# Fitting an antibody to VPA1222

A leucine in a loop of the UPF0213 protein VPA1222 sits where the heavy and light chains of an antibody Fv both reach it. Beside it, the site spreads across the target's strands and onto a helix. All structures and binding outcomes here are computed predictions, not assay measurements.

Target sequence: MSESVEQHWSVYLIRNNRNALYCGVTNDIERRFKQHQLGKGAKALKGKGPLVLEWSTSFDSKVTAMRAEYFIKQLTKSKKEQLVELKALIAVDDNQQVMFESCSQS

Starting antibody: VH: EVQLVQSGAEVKKPGSSVKVSCKASGGSSNVPYVSWVRQAPGQGLEWMGVINTVLGKANYAQKFQGRVTITADESTSTAYMELSSLRSEDTAVYYCARPLTRFTPLQSWGQGTLVTVSS VL: NFMLTQPHSVSESPGKTVTISCTRSSGKIHYNYVQWYQQRPGSAPTTVIYEAYFRPSGVPDRFSGSIDSSSNSASLTISGLKTEDEADYYCQSADRILLQKVFGGGTKLTVL

Computed backbone of the complex, before any changes:
């Protein structure tokens, strides 16, 4: 099997004007971010610009990406900030379980 | 598709500075980041830094900290990279590129700007 | 601080398969931050693999990427080599402490 895939789903964090981090999932992150910027995306982001796309990661499965989105939405603000600052990452094990992995020594 | 068009080639003397521009054209920008990468003749790629054009906040590679300043003008959709205290080793092609986020892949690249530093 | 080491050059015949390695000298390699760029002479680089495994739209499926955690390395594999694949290839990763991108030294691919 090829190690590379053509179709992908991305989970992302967007920072709004109140410094809050919004988590979403999409198969076209550039189009979706544009929709958010134009106020045609999530209700939570309408009128909250300027918006900044701070972080994203990709998966080869919609199901895994949706699990990761759900998992990330449950994280505290502090843990979401650690993802943005590259102090942590999202890992997926062989059973497709999503985990928060802190990196104390990168 | 967004295209990145850079300013023309420059010849500079050691000790001076250079400011290279990078203008987005041909559509709306999708993401607010612009990165700068250089390539000395016959050498590899070297990352210089990135700016968030909405927040005006830049991160620089440690090697260039103190000599590089990356800025943006949203009204003209133009980013700038200024490198000071030029040395002959700074002779390179300077590229701008648009990453998806601060630390993700560089997706769209400008055509490059040759800066030659000679005495 | 870390380095990404690539072979200086590789060559192979059209139709064959080549693999270009990228070994990280310290700190664990993480697939999220590994990219591969192709640069033809006189041109700006283009992305052929992002996040170690994924092809951007328009990149042929004969380009693929992988990670080997035991050797702390990433690889770019090009199958069915074509003469247009002759280029320099750069891997890239992130320094998560210094918050900067790091490129490998590059590999010149010759298709003979």
């Amino acid at each position: 099997m090829s190690e590379s895939v053509e179709q992908h789903w991305s989970v992302y964090l967007i920072r709004n004007n109140r410094n809050a981090l919004y988590c979403g999932v999409t198969n076209d992150i550039e189009r979706r971010f544009k929709q958010h910027q134009l106020g045609k995306g999530a209700k939570a982001l309408k009128g909250k610009g300027p918006l900044v796309l701070e972080w994203s990661t990709s998966f080869d499965s919609k199901v895994t990406a949706m699990r990761a989105e759900y998992f990330i939405k449950q994280l505290t603000k502090s843990k979401k900030e650690q993802l943005v600052e590259l102090k942590a990452l999202i890992a997926v094990d062989d059973n497709q379980q999503v985990m928060f992995e802190s990196c104390s020594q990168s | 598709e967004v295209q990145l068009v850079q300013s023309g080639a420059e010849v500079k003397k050691p000790g001076s500075s250079v400011k290279v521009s990078c203008k987005a054209s041909g559509g709306s920008s999708n993401v607010p980041y612009v990165s700068w990468v250089r390539q000395a003749p016959g050498q590899g790629l070297e990352w210089m830094g990135v700016i968030n054009t909405v927040l005006g906040k830049a991160n620089y590679a440690q090697k260039f900290q103190g000599r590089v300043t990356i800025t943006a003008d949203e009204s003209t959709s133009t980013a700038y990279m200024e490198l000071s205290s030029l040395r002959s080793e700074d002779t390179a092609v300077y590229y701008c590129a648009r990453p998806l986020t601060r630390f993700t892949p560089l997706q769209s690249w400008g055509q490059g700007t040759l800066v030659t530093v000679s005495s | 601080n870390f380095m990404l080491t690539q072979p200086h050059s590789v060559s192979e015949s059209p139709g064959k398969t080549v693999t270009i390695s990228c070994t990280r000298s310290s700190g664990k390699i993480h697939y999220n931050y590994v990219q591969w760029y192709q640069q033809r002479p006189g041109s700006a680089p283009t992305t052929v693999i992002y996040e170690a495994y994924f092809r951007p739209s328009g990149v042929p499926d004969r380009f693929s990427g992988s990670i080997d955690s035991s050797s702390n390395s990433a690889s770019l594999t090009i199958s069915g080599l074509k003469t247009e694949d002759e280029a320099d290839y750069y891997c890239q990763s992130a320094d998560r402490i210094l918050l900067q991108k790091v490129f490998g030294g590059g590999t010149k691919l010759t298709v003979l």

Antibody residues carry H: for the heavy chain or L: for the light chain, and unprefixed residues belong to the target. Numbering runs sequentially along each chain, not by an antibody scheme. Each design is made from and compared with the incumbent, the best design so far.

## Design 1

Would Y to F at position H:33, N to L at position H:52 and R to F at position L:96 likely compromise the antibody's hold?

Result: Unlikely; the predicted hold stays about the same, and the incumbent stands. H:Y33 hydrogen-bonds to E54 and the L53 backbone, whereas H:F33, lacking the hydroxyl, joins H:L52 against V52. In CDR-L3, L:F96 still rests on L86 but gives up the arginine's bond to that backbone and its C103 contact. New hydrophobic contact may offset the lost bonds.

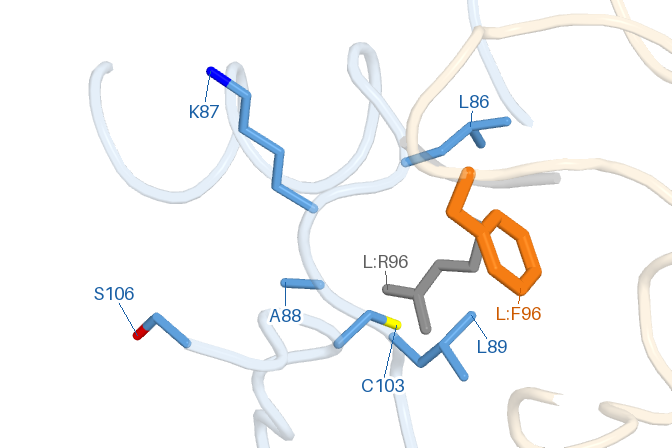
R to F at position L:96, with the old side chain gray, the new one orange and target residues including L86 and C103 blue. Dashes in these pictures mark polar contacts in a single prediction; only those that persist from model to model count as bonds in the text.

## Design 2

Do L to I at position H:100, Y to H at position L:31 and E to G at position L:51 raise binding?

Result: They don't; predicted binding falls sharply, and the edits are dropped. In the incumbent, H:L100 lies against E30 and L53, L:Y31 only grazes the target, and L:E51 in CDR-L2 lines T57 and S58, hydrogen-bonding to the latter. Glycine cannot make those side-chain bonds, but the variant has no reliable pose and no edit can be singled out.

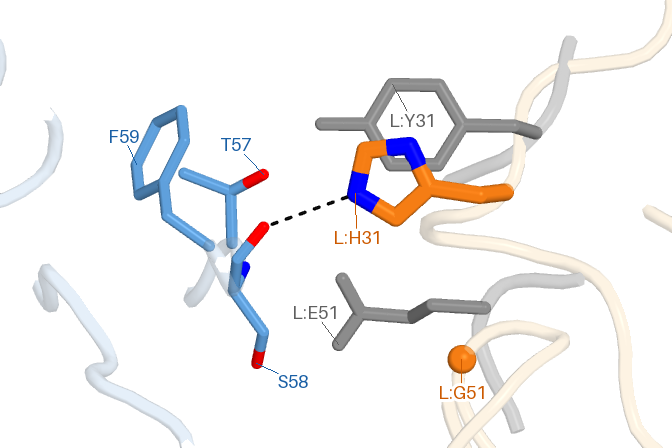
Y to H at position L:31 and E to G at position L:51, near T57, S58 and F59.

## Design 3

Do F to M at position H:103 and E to T at position L:51 favour or disfavour binding?

Result: They strongly disfavour predicted binding, and neither is kept. The incumbent's H:F103 sets its ring against L86, while L:E51 bonds to S58. Flexible methionine may replace the ring poorly, or threonine may fall short of the strand; the variant's placement is too uncertain to tell.

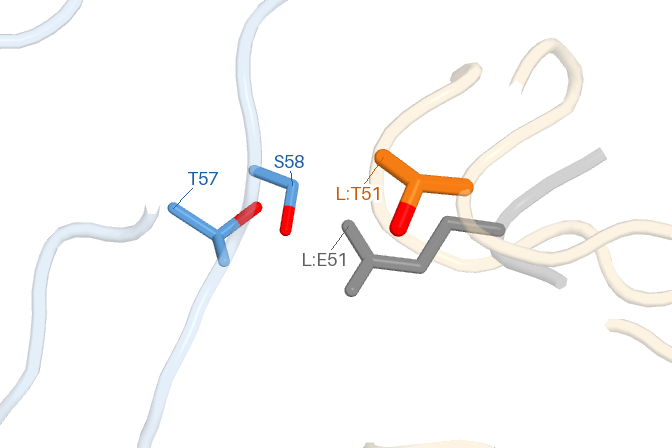
E to T at position L:51, beside T57 and S58.

## Design 4

Would I to Y at position L:97 likely loosen the hold on the target?

Result: Yes, the predicted loss is large, so isoleucine stays. L:I97 has no lasting target contact and the variant has no dependable pose, so contacts do not explain this. The bulkier ring might disturb CDR-L3, whose neighbouring residues meet L86.

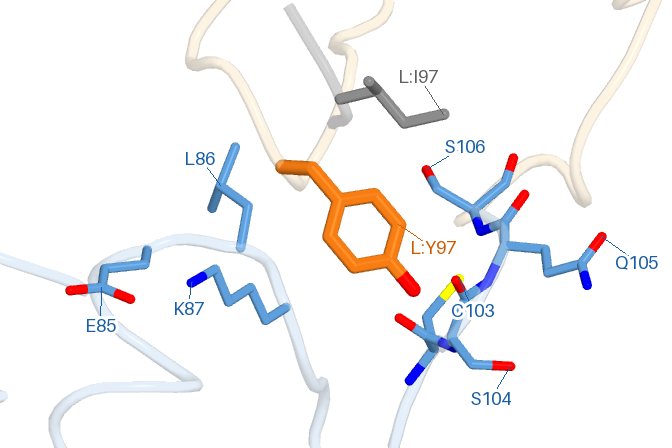
I to Y at position L:97, laid onto the earlier design's pose near L86 and C103.

## Design 5

Does binding rise with T to M at position H:101 and F to S at position L:54?

Result: It doesn't; computed binding is far weaker, and the incumbent remains. H:T101 in CDR-H3 fits along L53, E54 and W55, while L:F54 in CDR-L2 covers H8, S58, F59 and D60. The variant cannot be placed with confidence. Methionine may crowd the strand, and serine probably leaves the ring's broad patch uncovered.

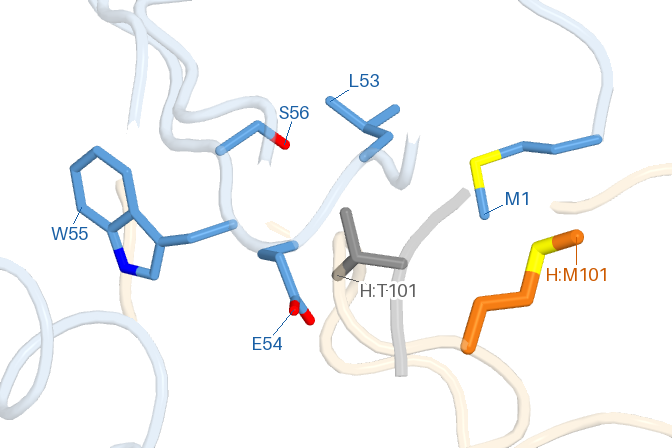
T to M at position H:101, with L53, E54 and W55.

## Design 6

Is R to H at position L:96 favourable or unfavourable for binding?

Result: It is predicted to be unfavourable and is discarded. L:R96 lies against L86 and C103 and bonds to the L86 backbone, whereas L:H96 merely brushes C103. Phenylalanine in design 1 also lacks that bond but still reaches L86, which suggests that lost packing is the greater cost.

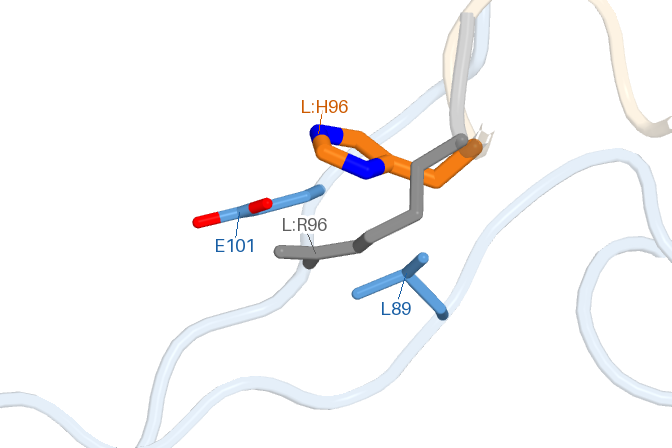
R to H at position L:96, with the old binder laid onto the new pose near L89 and E101.

## Design 7

Would R to F at position H:102 and E to Q at position L:51 likely weaken the hold?

Result: Unlikely; the modelled hold is much the same, and neither edit is adopted. H:R102 forms a salt bridge with E54, while H:F102 finds no stable partner. L:Q51 still lines T57 and S58, bonding to T57 and the S58 backbone, so length and hydrogen bonding may matter more than charge. The pose shifts, bringing L:Y31 onto C103 but costing other light-chain contacts with T57, L86 and H8.

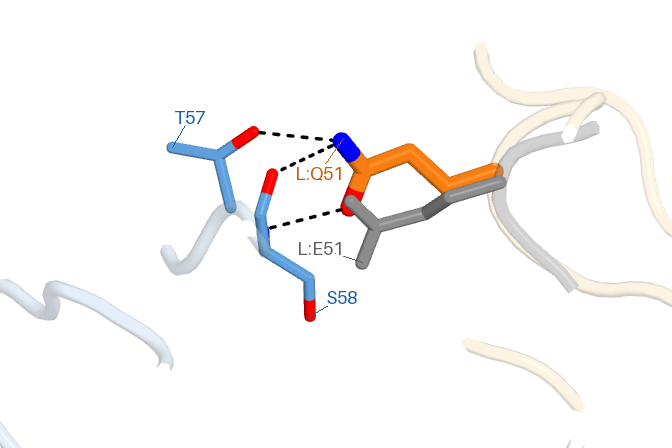
E to Q at position L:51, beside T57 and S58.

## Design 8

Does N to Q at position L:32 raise binding?

Result: It does in the prediction, and this design becomes the incumbent. In CDR-L1, L:N32 hydrogen-bonds to T57, whereas L:Q32 bonds to the I90 backbone and leans on L89. The extra methylene apparently lets the amide reach that strand while covering hydrophobic surface, outweighing the lost contact between H:L100 and E30.

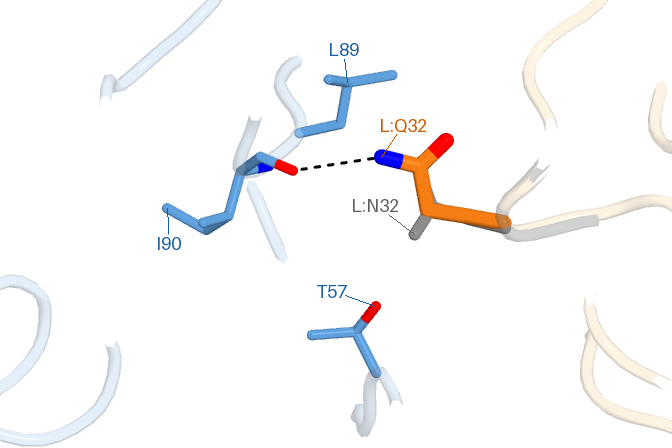
N to Q at position L:32, with T57, L89 and I90.

## Design 9

Do P to Y at position H:32 and R to F at position L:96 help or hinder binding?

Result: They hinder predicted binding, so the incumbent stays. H:P32 in CDR-H1 skims F33, while H:Y32 settles on P50 and V52. L:F96 keeps L86 and C103 but loses the backbone bond. Elsewhere, H:K57 gains a salt bridge with E85 and H:R102 a bond to the V84 backbone, so the contacts do not readily explain the decline.

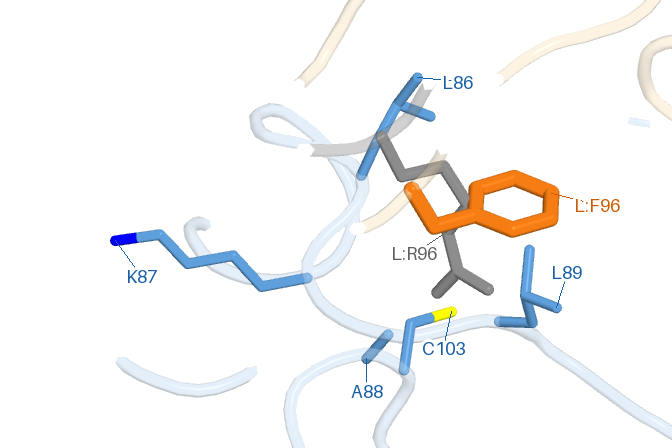
R to F at position L:96, near L86, L89 and C103.

## Design 10

Would H to Y at position L:30 and R to F at position L:96 likely compromise the hold?

Result: Unlikely; the hold is predicted to tighten, and both edits enter the incumbent. L:H30 touches only L89, while L:Y30 also reaches C103 and hydrogen-bonds to the S104 backbone. L:F96 again covers L86 and C103 without the arginine's bond. The rings plausibly suit this nonpolar patch, even as H:R102 trades its E54 salt bridge for a V84 backbone bond.

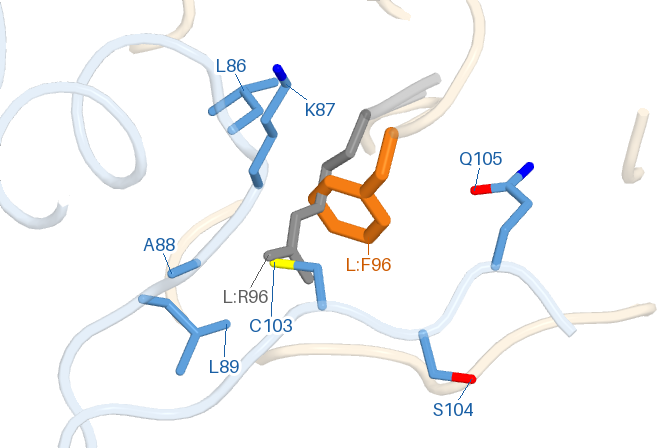
R to F at position L:96, with L86, C103 and S104.

## Design 11

Do N to G at position H:30, Y to L at position L:31 and L to S at position L:99 increase binding?

Result: They don't; computed binding is about flat, and none is kept. Glycine forfeits the hydrogen bonds of H:N30 to Q37, and L:L31 loses a faint contact with I90. At L:99, packing against L86 gives way to a bond with the E85 backbone. New light-chain bonds to A88, S104 and Q105 may balance the losses.

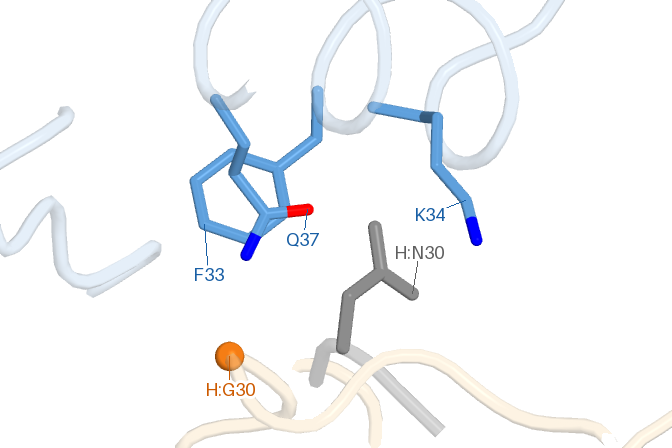
N to G at position H:30, near F33, K34 and Q37.

## Design 12

Does Y to K at position L:53 favour or disfavour binding?

Result: It is predicted to do neither, and tyrosine stays. L:Y53 in CDR-L2 has no consistent partner, whereas lysine forms a salt bridge with D60. Such a pair on a target loop may barely repay the cost of shedding water and ordering the lysine.

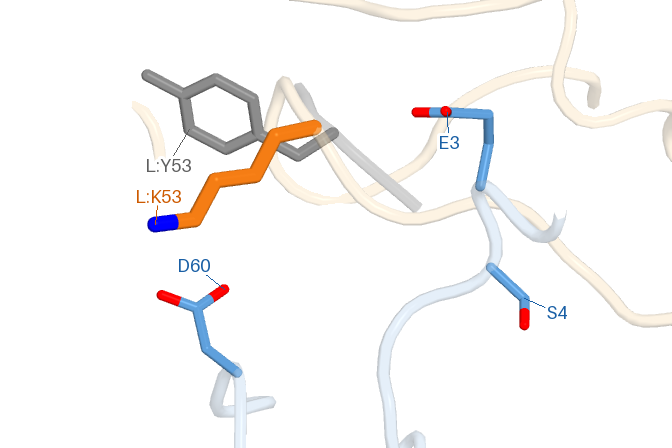
Y to K at position L:53, with E3, S4 and D60.

## Design 13

Would P to Y at position H:32, K to N at position L:28 and A to V at position L:94 likely loosen the hold?

Result: Unlikely; the modelled hold tightens, making this the incumbent. Where proline only grazes V52, H:Y32 lies against the helix residues F33 and Q37, a different placement from design 9. L:N28 swaps a salt bridge with E101 for contact with S104, and the larger L:V94 closes on L86. Better packing may outweigh the bonds lost from H:N30 to Q37 and H:Y33 to E54, though no single edit can take the credit.

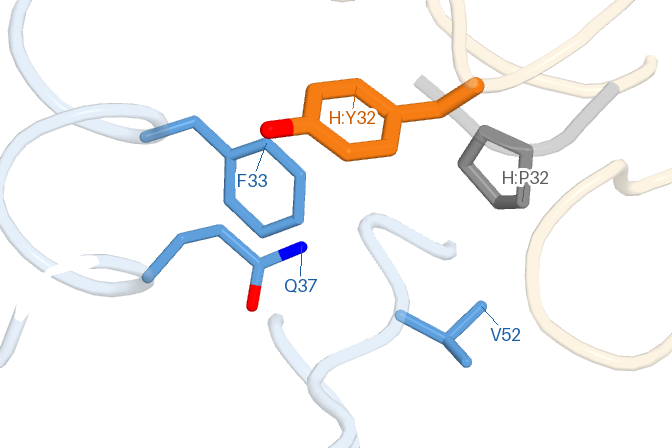
P to Y at position H:32, with F33, Q37 and V52.

## Design 14

Does Y to H at position L:30 raise binding?

Result: It doesn't; it lowers predicted binding, so tyrosine is retained. Histidine keeps L89 but loses C103 and the S104 backbone bond, and L:Q32 slips off L89. This lone reversal shows that tyrosine contributes in its own right, probably through its reach and hydroxyl.

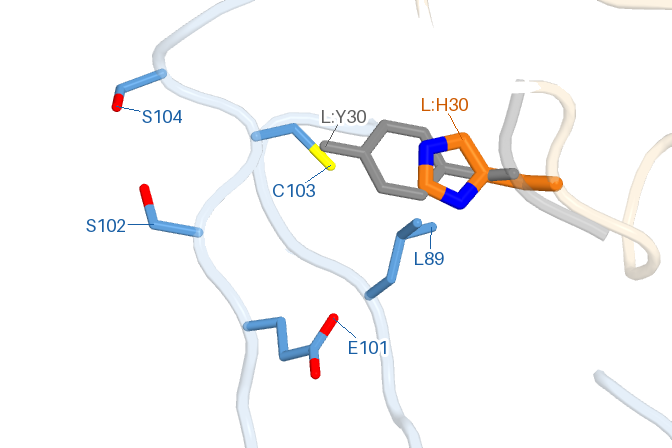
Y to H at position L:30, near L89, C103 and S104.

## Design 15

Do R to Y at position H:98, Y to T at position L:30 and R to W at position L:55 favour or disfavour binding?

Result: They heavily disfavour computed binding and are dropped. H:R98 forms a salt bridge with E30, which tyrosine scarcely reaches. L:T30 retains L89 but neither C103 nor S104, and L:W55 loses the arginine's bond to the E3 backbone. A new bond from H:Q107 to E30 apparently cannot make up for the combined losses.

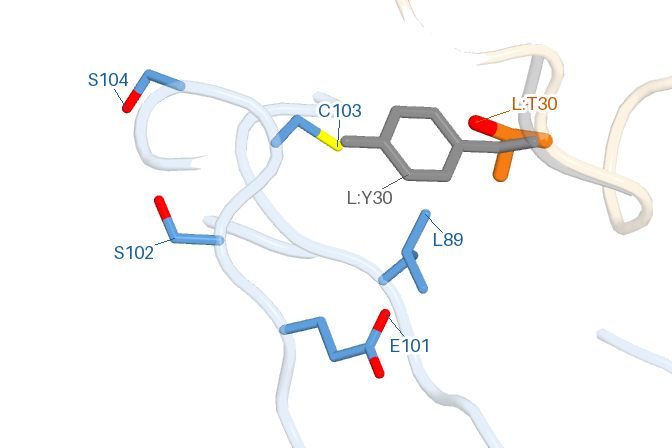
Y to T at position L:30, near L89, C103 and S104.

## Design 16

Would Y to K at position L:53 likely compromise the present incumbent's hold?

Result: Unlikely; the predicted hold hardly changes, and the edit is not kept. Lysine again pairs with D60 where tyrosine has no steady contact, while L:Y50 loses its packing against H8. As in design 12, the added salt bridge seems to bring no net gain.

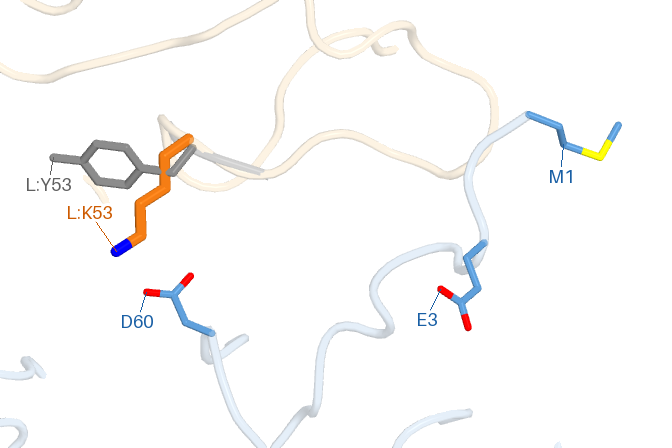
Y to K at position L:53, with M1, E3 and D60.

## Which design comes out best?

Design 13 does, with a confidently modelled interface and far better predicted binding than the start. It carries L:Q32 from design 8 and L:Y30 and L:F96 from design 10, plus its own H:Y32, L:N28 and L:V94.

Final antibody: VH: EVQLVQSGAEVKKPGSSVKVSCKASGGSSNVYYVSWVRQAPGQGLEWMGVINTVLGKANYAQKFQGRVTITADESTSTAYMELSSLRSEDTAVYYCARPLTRFTPLQSWGQGTLVTVSS VL: NFMLTQPHSVSESPGKTVTISCTRSSGNIYYQYVQWYQQRPGSAPTTVIYEAYFRPSGVPDRFSGSIDSSSNSASLTISGLKTEDEADYYCQSVDFILLQKVFGGGTKLTVL

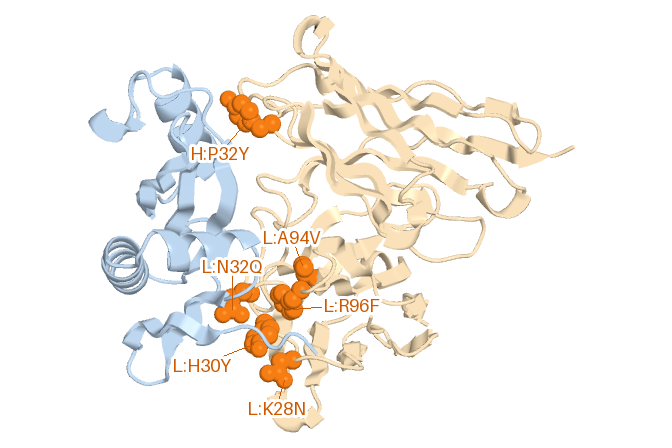
The whole final complex, with the target pale blue, the binder pale orange and side chains that differ from the start as orange spheres.

## What does this target want from a binder?

The predictions favour hydrophobic cover over L86, L89 and C103, joined to hydrogen bonds with the nearby backbone. The clearest evidence supports glutamine at L:32 and tyrosine at L:30, long enough to reach I90 and S104 respectively. H:F103, L:Y33, L:V94, L:F96 and L:L99 surround L86, though their separate contributions are unresolved.

Combined edits suggest, less firmly, a long polar side chain at L:51 for S58, an aromatic ring at L:54 and compact threonine at H:101. On the helix, the best model places H:Y32 against F33 and H:R98 against E30.

The predictions argue against histidine at L:30 or L:96, tyrosine at L:97 and, tentatively, small residues at L:51 or L:54. An extra salt bridge to D60 offers no expected gain, so close packing and backbone hydrogen bonds look the better investment.